# Designing a minibinder for the carrier domain of tasS

The target was the carrier domain of the hybrid PKS-NRPS synthetase tasS from Hapsidospora irregularis.

Target sequence: QNLTATERTLADLWDSLLPPRAAADALGPRSHFFSSGGNSLLLVKLQAAIKRDFGDAPRLSKLMSAPELGSMAALLDDGV

Starting binder: QKSFVKNEEQRKRIIRALEEIIREKEEKGDNSEDIVPLIELLREVIEDLREGSAEADILLAALIPALRSVDPKSAKRLIKVLEQ

Folding the sequences together gives this model.
């Protein structure tokens, strides 16, 4: 599978926050933050990391409505 | 349990309760790893409530387990306000 540059950067941020997983369960565009061991406190930490690396971050409510790696990356690409 | 905010009076009571939780955490000066993101979550919820955003209920639902895990006493108070 090919991740976009934004998806790859975001996947690395997810990996820095989420609990360990088996290599066979590598993150892809349909990976779901909350199904992958995320929670609301980790999502806040993710938002801060996005702001640090991208200069700005979507509101938390927007991140919650786009919980898959691909849809979340699309939010970052759109600047919303 | 998707809808917590029933009317304007309850919305204001919820905002006041969240602001008080923030003030208590800030007065204690607690900068633990979970308290800092909890305060940021509280602020996002307050902002959505003040704007009358439909997304406020989504954030309130996410806030409850987060607050319960970090500060059960404050979670109990918030739940009491939500039930009024």
């Amino acid at each position: 599978q090919n991740l976009t540059a934004t998806e790859r950067t975001l996947a690395d941020l997810w990996d820095s926050l989420l609990p360990p997983r088996a290599a066979a369960d590598a993150l892809g565009p349909r990976s779901h933050f909350f199904s992958s061991g995320g929670n609301s406190l980790l999502l806040v930490k993710l938002q801060a990391a996005i702001k640090r690396d991208f200069g700005d971050a979507p509101r938390l409510s927007k991140l919650m409505s786009a919980p898959e790696l691909g849809s979340m990356a699309a939010l970052l690409d759109d600047g919303v | 349990q998707k809808s917590f905010v029933k009317n304007e009076e309850q919305r204001k009571r919820i905002i006041r309760a969240l602001e008080e939780i923030i003030r208590e955490k800030e007065e204690k000066g607690d900068n633990s790893e979970d308290i800092v993101p909890l305060i940021e979550l509280l602020r996002e919820v307050i902002e959505d409530l003040r704007e009358g955003s439909a997304e406020a209920d989504i954030l309130l639902a996410a806030l409850i387990p987060a607050l319960r895990s970090v500060d059960p006493k404050s979670a109990k108070r918030l739940i009491k306000v939500l039930e009024q």

All structures and binding effects described here were predicted by computation, and none was measured in a laboratory.

## Step 1: Leu38Ile + Glu44Gln + Ala62Trp

On the binder's second helix, Leu38 packed against target Leu41, while Glu44 hydrogen-bonded to target Gln47 and the backbone of Leu60, also touching that leucine. On its third helix, Ala62 touched target Met64 and made a backbone hydrogen bond to Ser40.

Predicted binding was weaker, so the starting design remained the incumbent, the best so far. Ile38 kept its contact, but Gln44 held only target Gln47. Trp62 spread across target Phe34, Ser40, Leu43 and Met64, giving up the backbone bond. Its bulk may have displaced nearby contacts, though no change could be blamed individually.

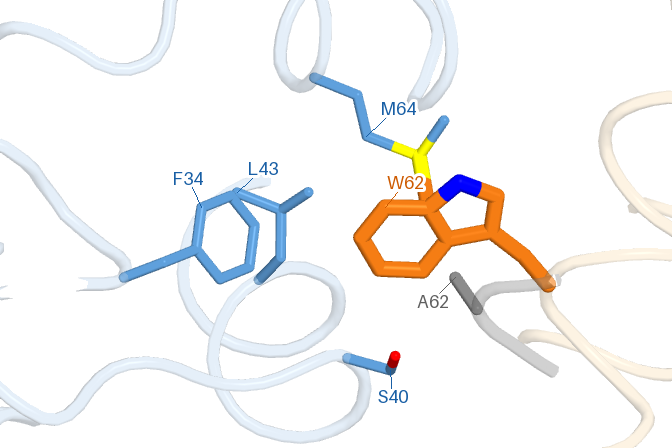
Ala62Trp beside target Phe34, Ser40, Leu43 and Met64, with the old side chain gray, the new one orange and target residues blue. The close-ups each come from a single predicted structure, whose polar contacts are dashed; the text counts only contacts that most of the models share.

## Step 2: Pro37Trp

Binder Pro37, in the second helix, rested on target Val44 and Lys45. With tryptophan there, predicted binding was about the same, and the incumbent stayed. Trp37 kept both contacts and reached target Ala48, suggesting that the site had room for a large ring but little use for the extra surface.

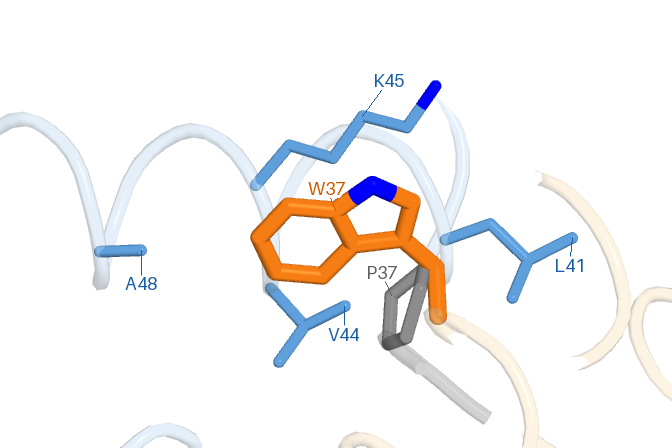
Pro37Trp with target Leu41, Val44, Lys45 and Ala48.

## Step 3: Glu33Asp + Leu38His + Leu59Ala

Binder Glu33 formed a salt bridge with target Lys45, and Leu38 touched target Leu41. From the third helix, binder Leu59 lay against target Leu60, Ser61 and Met64.

Predicted binding became far weaker, and the variant was dropped. It had no reliable placement on the target, so new contacts could not be read. Shrinking one leucine and making another polar plausibly eroded the hydrophobic interface, but the shortened acid could also have contributed.

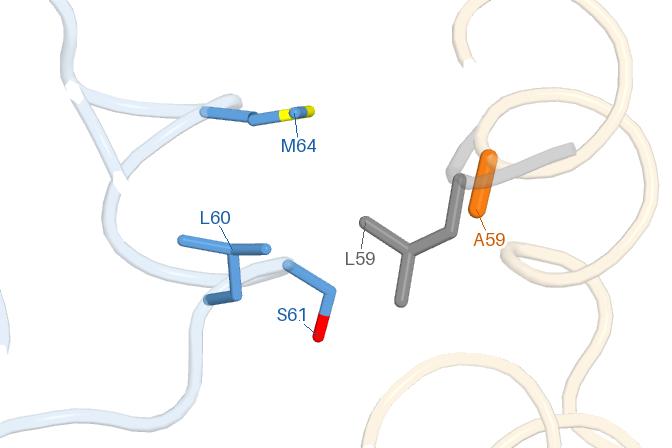
Leu59Ala, laid onto the earlier design's pose, with target Leu60, Ser61 and Met64.

## Step 4: Glu44Ile

This change replaced the binder glutamate that hydrogen-bonded to target Gln47 and the Leu60 backbone. Predicted binding hardly moved, and the incumbent was retained. Ile44 still packed on target Leu60 but made neither bond. Those bonds may have been worth little, since polar groups must shed water to form them.

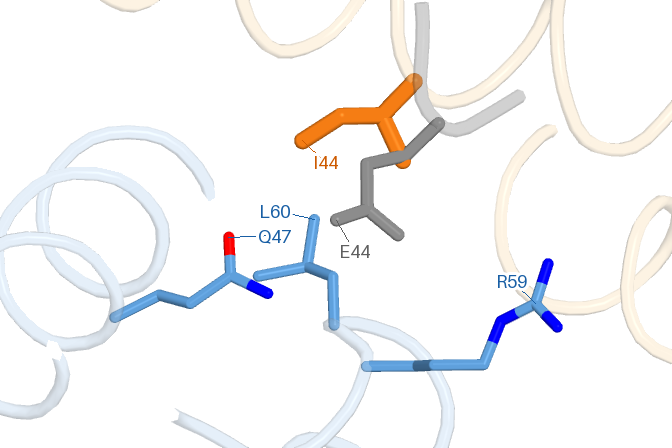
Glu44Ile with target Gln47, Arg59 and Leu60.

## Step 5: Pro37Asp

The binder proline lying on target Val44 and Lys45 was exchanged for aspartate. Predicted binding was stronger, and this design became the incumbent.

Asp37 packed against target Leu41, Val44 and Lys45 and formed a salt bridge with the lysine. Elsewhere, binder Glu40 met target Val44, and binder Asp48 hydrogen-bonded to target Ser61. Because tryptophan had also removed the proline without benefit, the added charge pairing was the likelier explanation.

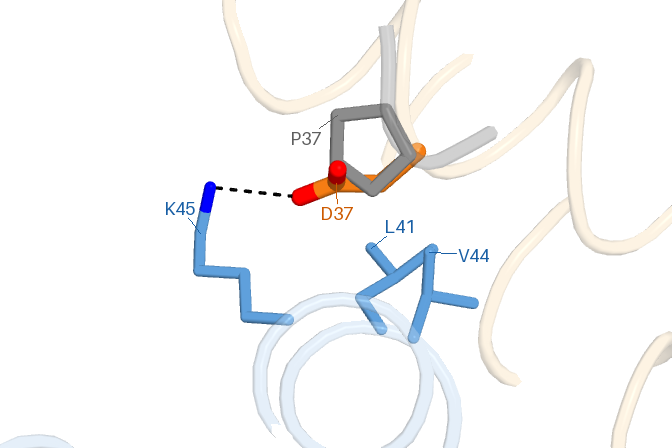
Pro37Asp with target Leu41, Val44 and Lys45.

## Step 6: Asp37Val

Binder Asp37, with its salt bridge to target Lys45 and packing on Leu41 and Val44, gave way to valine. The result was weaker predicted binding, so aspartate stayed. Val37 touched the same target residues but could not form the bridge, and binder Glu47 lost its own bridge to target Arg59. Packing alone apparently could not replace the charge.

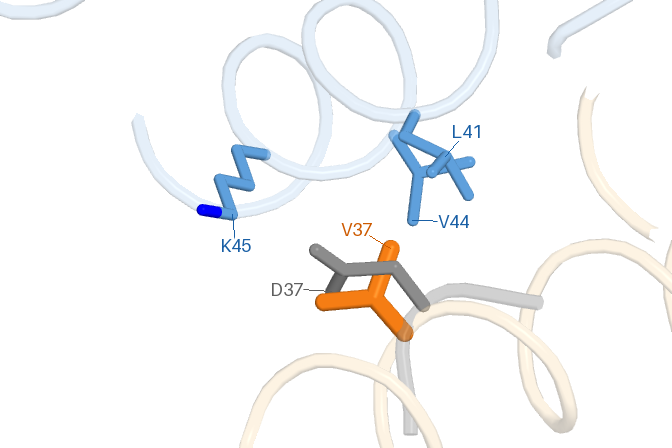
Asp37Val with target Leu41, Val44 and Lys45.

## Step 7: Leu41Ala

The binder's own Leu41, in the second helix, only grazed target Ser40, Val44 and Leu60. Trimming it to alanine left predicted binding essentially level, and the change was not kept. Ala41 packed on target Val44, while binder Asp34 replaced Glu33 in a salt bridge to target Lys45. The leucine's bulk seemed to add little here.

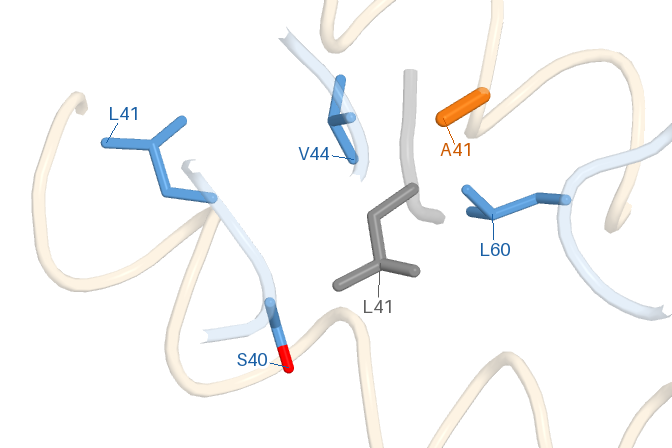
Binder Leu41Ala with target Ser40, Leu41, Val44 and Leu60.

## Step 8: Glu33Ala + Asp37Ala + Asp48Gln

These acids all lay on the binder's second helix. Glu33 and Asp37 paired with target Lys45, while Asp48 paired with Arg59, in a target loop, and hydrogen-bonded to Ser61.

Predicted binding came out far weaker, leaving the incumbent in place. Ala37 still packed on target Val44 and Lys45, but Ala33 scarcely reached Lys45 and Gln48 only brushed Arg59. Binder Glu44 also lost its hydrogen bonds. Although binder Asp34 picked up the lysine, removing charge opposite both basic residues was probably too costly; each change's share was unknown.

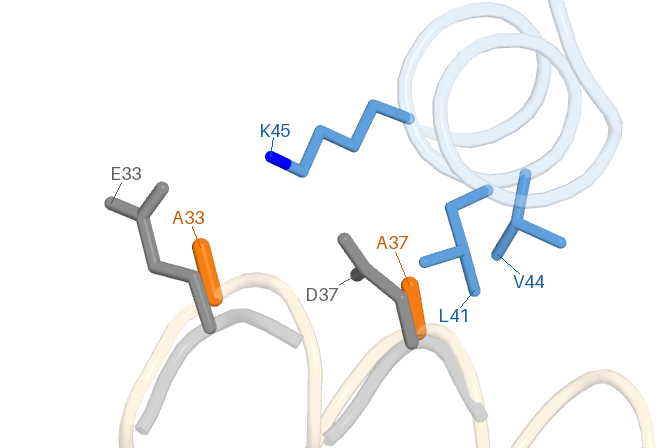
Asp37Ala and Glu33Ala with target Leu41, Val44 and Lys45.

## Step 9: Leu59Ile

Binder Leu59, set against target Leu60, Ser61 and Met64, was replaced by its isomer. No real difference in predicted binding followed, and leucine was retained. Ile59 made the same contacts, suggesting that this patch accepted either branching pattern in a hydrophobic side chain of this size.

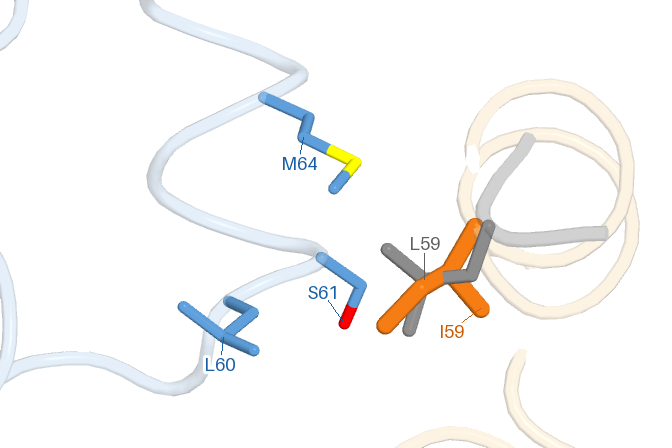
Leu59Ile with target Leu60, Ser61 and Met64.

## Step 10: Glu55Leu

Glu55, on the binder's third helix, packed against target Ser61 without a salt bridge. Leucine gave stronger predicted binding and was carried forward in the new incumbent.

Leu55 likewise packed on target Ser61. Binder Glu44 gained a backbone hydrogen bond with target Arg59, while binder Glu51 lost its bridge to that arginine and binder Leu59 slipped off target Met64. These exchanges did not clearly explain the gain, but leucine may have been easier to shield from water than an unpaired acid.

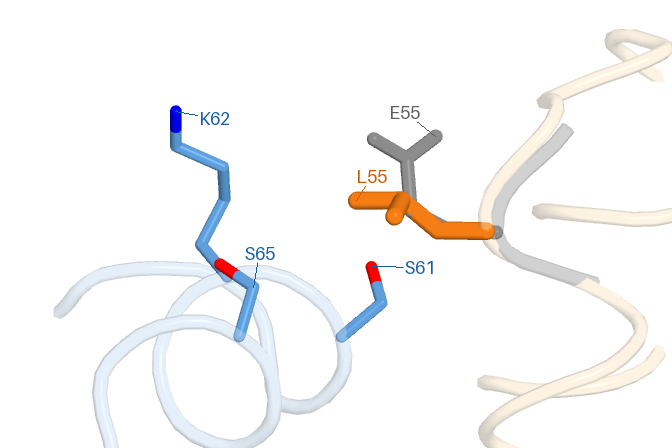
Glu55Leu with target Ser61, Lys62 and Ser65.

## Step 11: Val45Ala + Leu63Ala + Ala66Asn

Binder Val45, in the second helix, and Leu63, in the third, had no persistent contact with the target. Binder Ala66, also in the third, touched target Leu41.

Predicted binding grew stronger, and all these changes entered the incumbent. Neither new alanine engaged the target steadily, and Asn66 stayed on target Leu41. New packing appeared between binder Asp34 and target Leu41, binder Leu41 and target Leu60, and binder Leu59 and target Met64, although binder Ala62 lost its bond to target Ser40. The smaller side chains may have let the helices settle differently, but no change was tested alone.

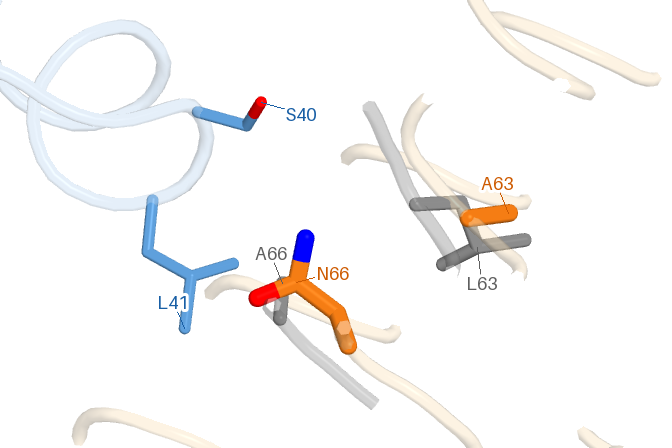
Ala66Asn and Leu63Ala with target Ser40 and Leu41.

## Step 12: Glu44Ser

By now binder Glu44 had a salt bridge and a backbone hydrogen bond with target Arg59, alongside its bonds to Gln47 and Leu60. With serine, predicted binding was roughly unchanged, and the incumbent stood. Ser44 kept only the packing on target Leu60. Together with the isoleucine result, this suggested that the glutamate's polar network looked more important than it was.

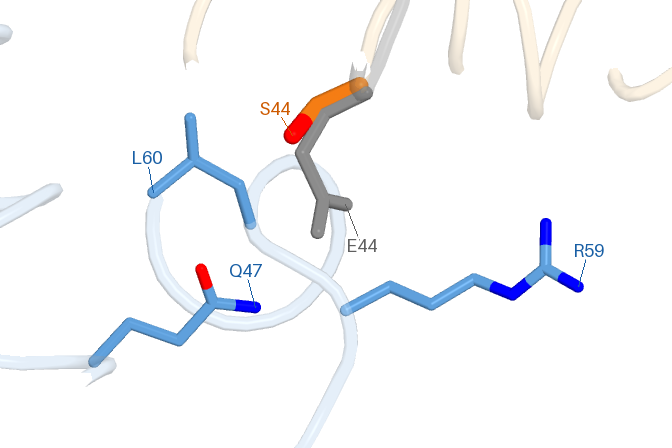
Glu44Ser with target Gln47, Arg59 and Leu60.

## Step 13: Asp37Gln

Binder Asp37, still bridging to target Lys45 and touching Leu41 and Val44, became a longer, neutral glutamine. Far weaker predicted binding ruled the change out, and no dependable bound arrangement emerged. Loss of the charge probably contributed, but could not by itself explain why glutamine cost more than valine had in an earlier incumbent.

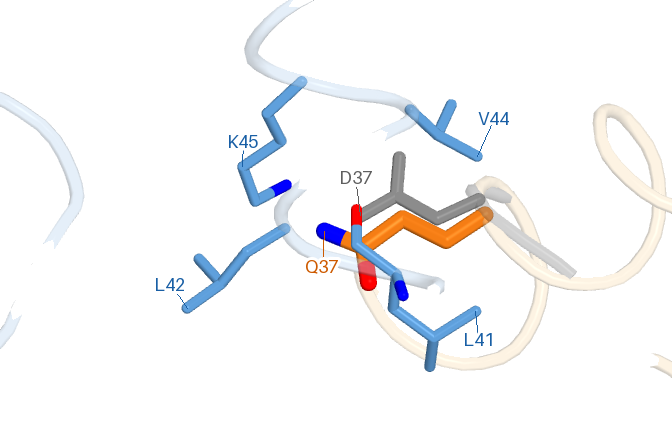
Asp37Gln, laid onto the earlier design's pose, with target Leu41, Leu42, Val44 and Lys45.

## Step 14: Glu44Lys + Glu51Asp + Ala62Leu

Binder Glu44 engaged target Gln47, Arg59 and Leu60, and binder Ala62 touched target Met64. Glu51, on the binder's second helix, no longer had a steady partner.

The variant was discarded, as predicted binding was far weaker. Its position on the target was uncertain. Lys44 could have repelled target Arg59, and Leu62 could have crowded Met64, but neither effect could be separated from shortening the acid at 51.

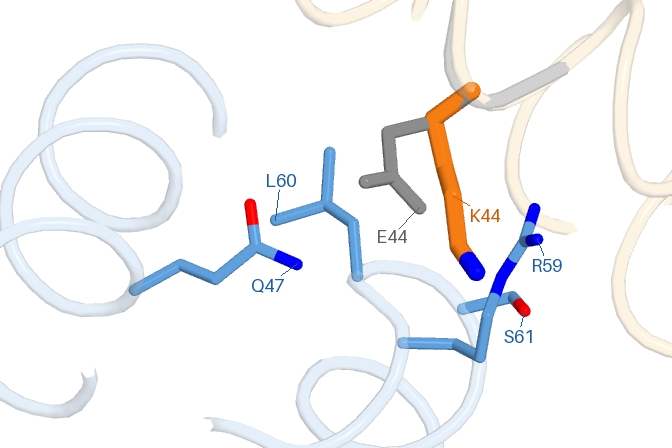
Glu44Lys, laid onto the earlier design's pose, with target Gln47, Arg59, Leu60 and Ser61.

## Step 15: Glu33Trp + Glu44Met + Glu51Asp

Binder Glu33 paired with target Lys45, binder Glu44 held its network around target Arg59, and binder Glu51 made no lasting contact. Replacing them made predicted binding far weaker, so the incumbent remained.

No convincing complex was modelled. Removing an acid from each basic site may have mattered, although Glu44 alone had been dispensable. Glu51Asp, shared with the previous step, could not be cleared either.

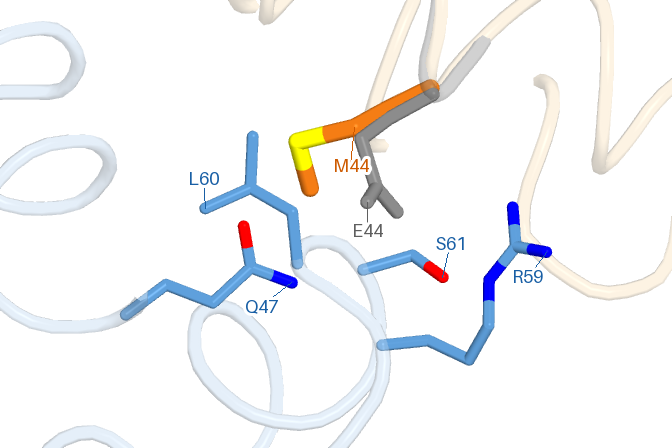
Glu44Met, laid onto the earlier design's pose, with target Gln47, Arg59, Leu60 and Ser61.

## Step 16: Asp48Ile

Binder Asp48 formed a salt bridge with target Arg59 and a hydrogen bond with Ser61. With isoleucine, predicted binding was far weaker, and the change was rejected. The binder no longer docked in a trustworthy way. Isoleucine could supply neither interaction, so this single change suggested that Asp48 anchored that end of the helix.

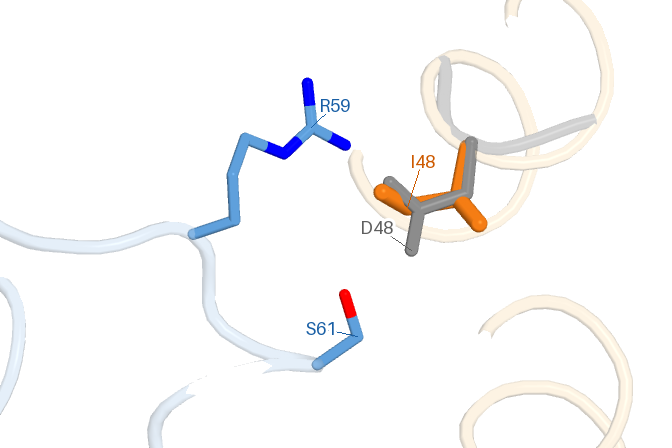
Asp48Ile, laid onto the earlier design's pose, with target Arg59 and Ser61.

## The final design and what the target favored

The best design was the incumbent from step 11, carrying Pro37Asp + Val45Ala + Glu55Leu + Leu63Ala + Ala66Asn. Its interface was confidently modelled, and its predicted binding was far stronger than the starting design's.

Final binder: QKSFVKNEEQRKRIIRALEEIIREKEEKGDNSEDIVDLIELLREAIEDLREGSALADILLAAAIPNLRSVDPKSAKRLIKVLEQ

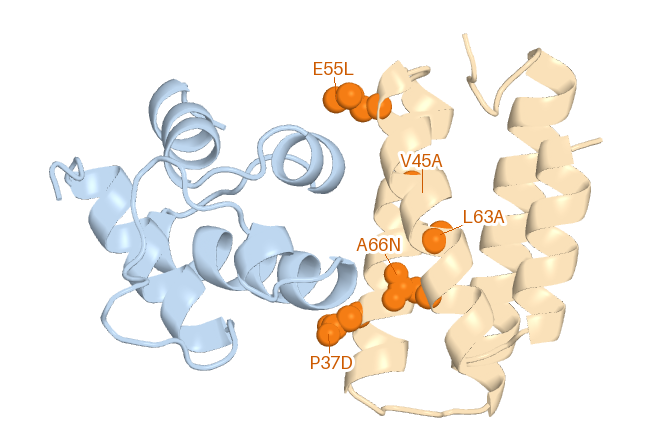
The final complex, with the target pale blue, the binder pale orange and side chains that differ from the start as orange spheres.

The predictions favored a binder that placed short acids opposite target Lys45 and Arg59, with hydrophobic packing between them. Binder Asp37 served Lys45, supported by Glu33, and binder Asp48 served Arg59 and Ser61. On the third helix, they favored leucine over glutamate at 55, against target Ser61 and Lys62, and accepted leucine or isoleucine at 59, against target Leu60 and Met64. Ala45, Ala63 and Asn66 were favored only as a group.

Binder position 41 tolerated alanine, and 44 tolerated isoleucine or serine. The clearest thing to avoid was replacing Asp37 or Asp48 with a neutral residue. Bulk at 62, positive charge at 44, aspartate at 51 and loss of the leucines at 38 and 59 also warranted caution, though each appeared only in combinations with weaker predicted binding.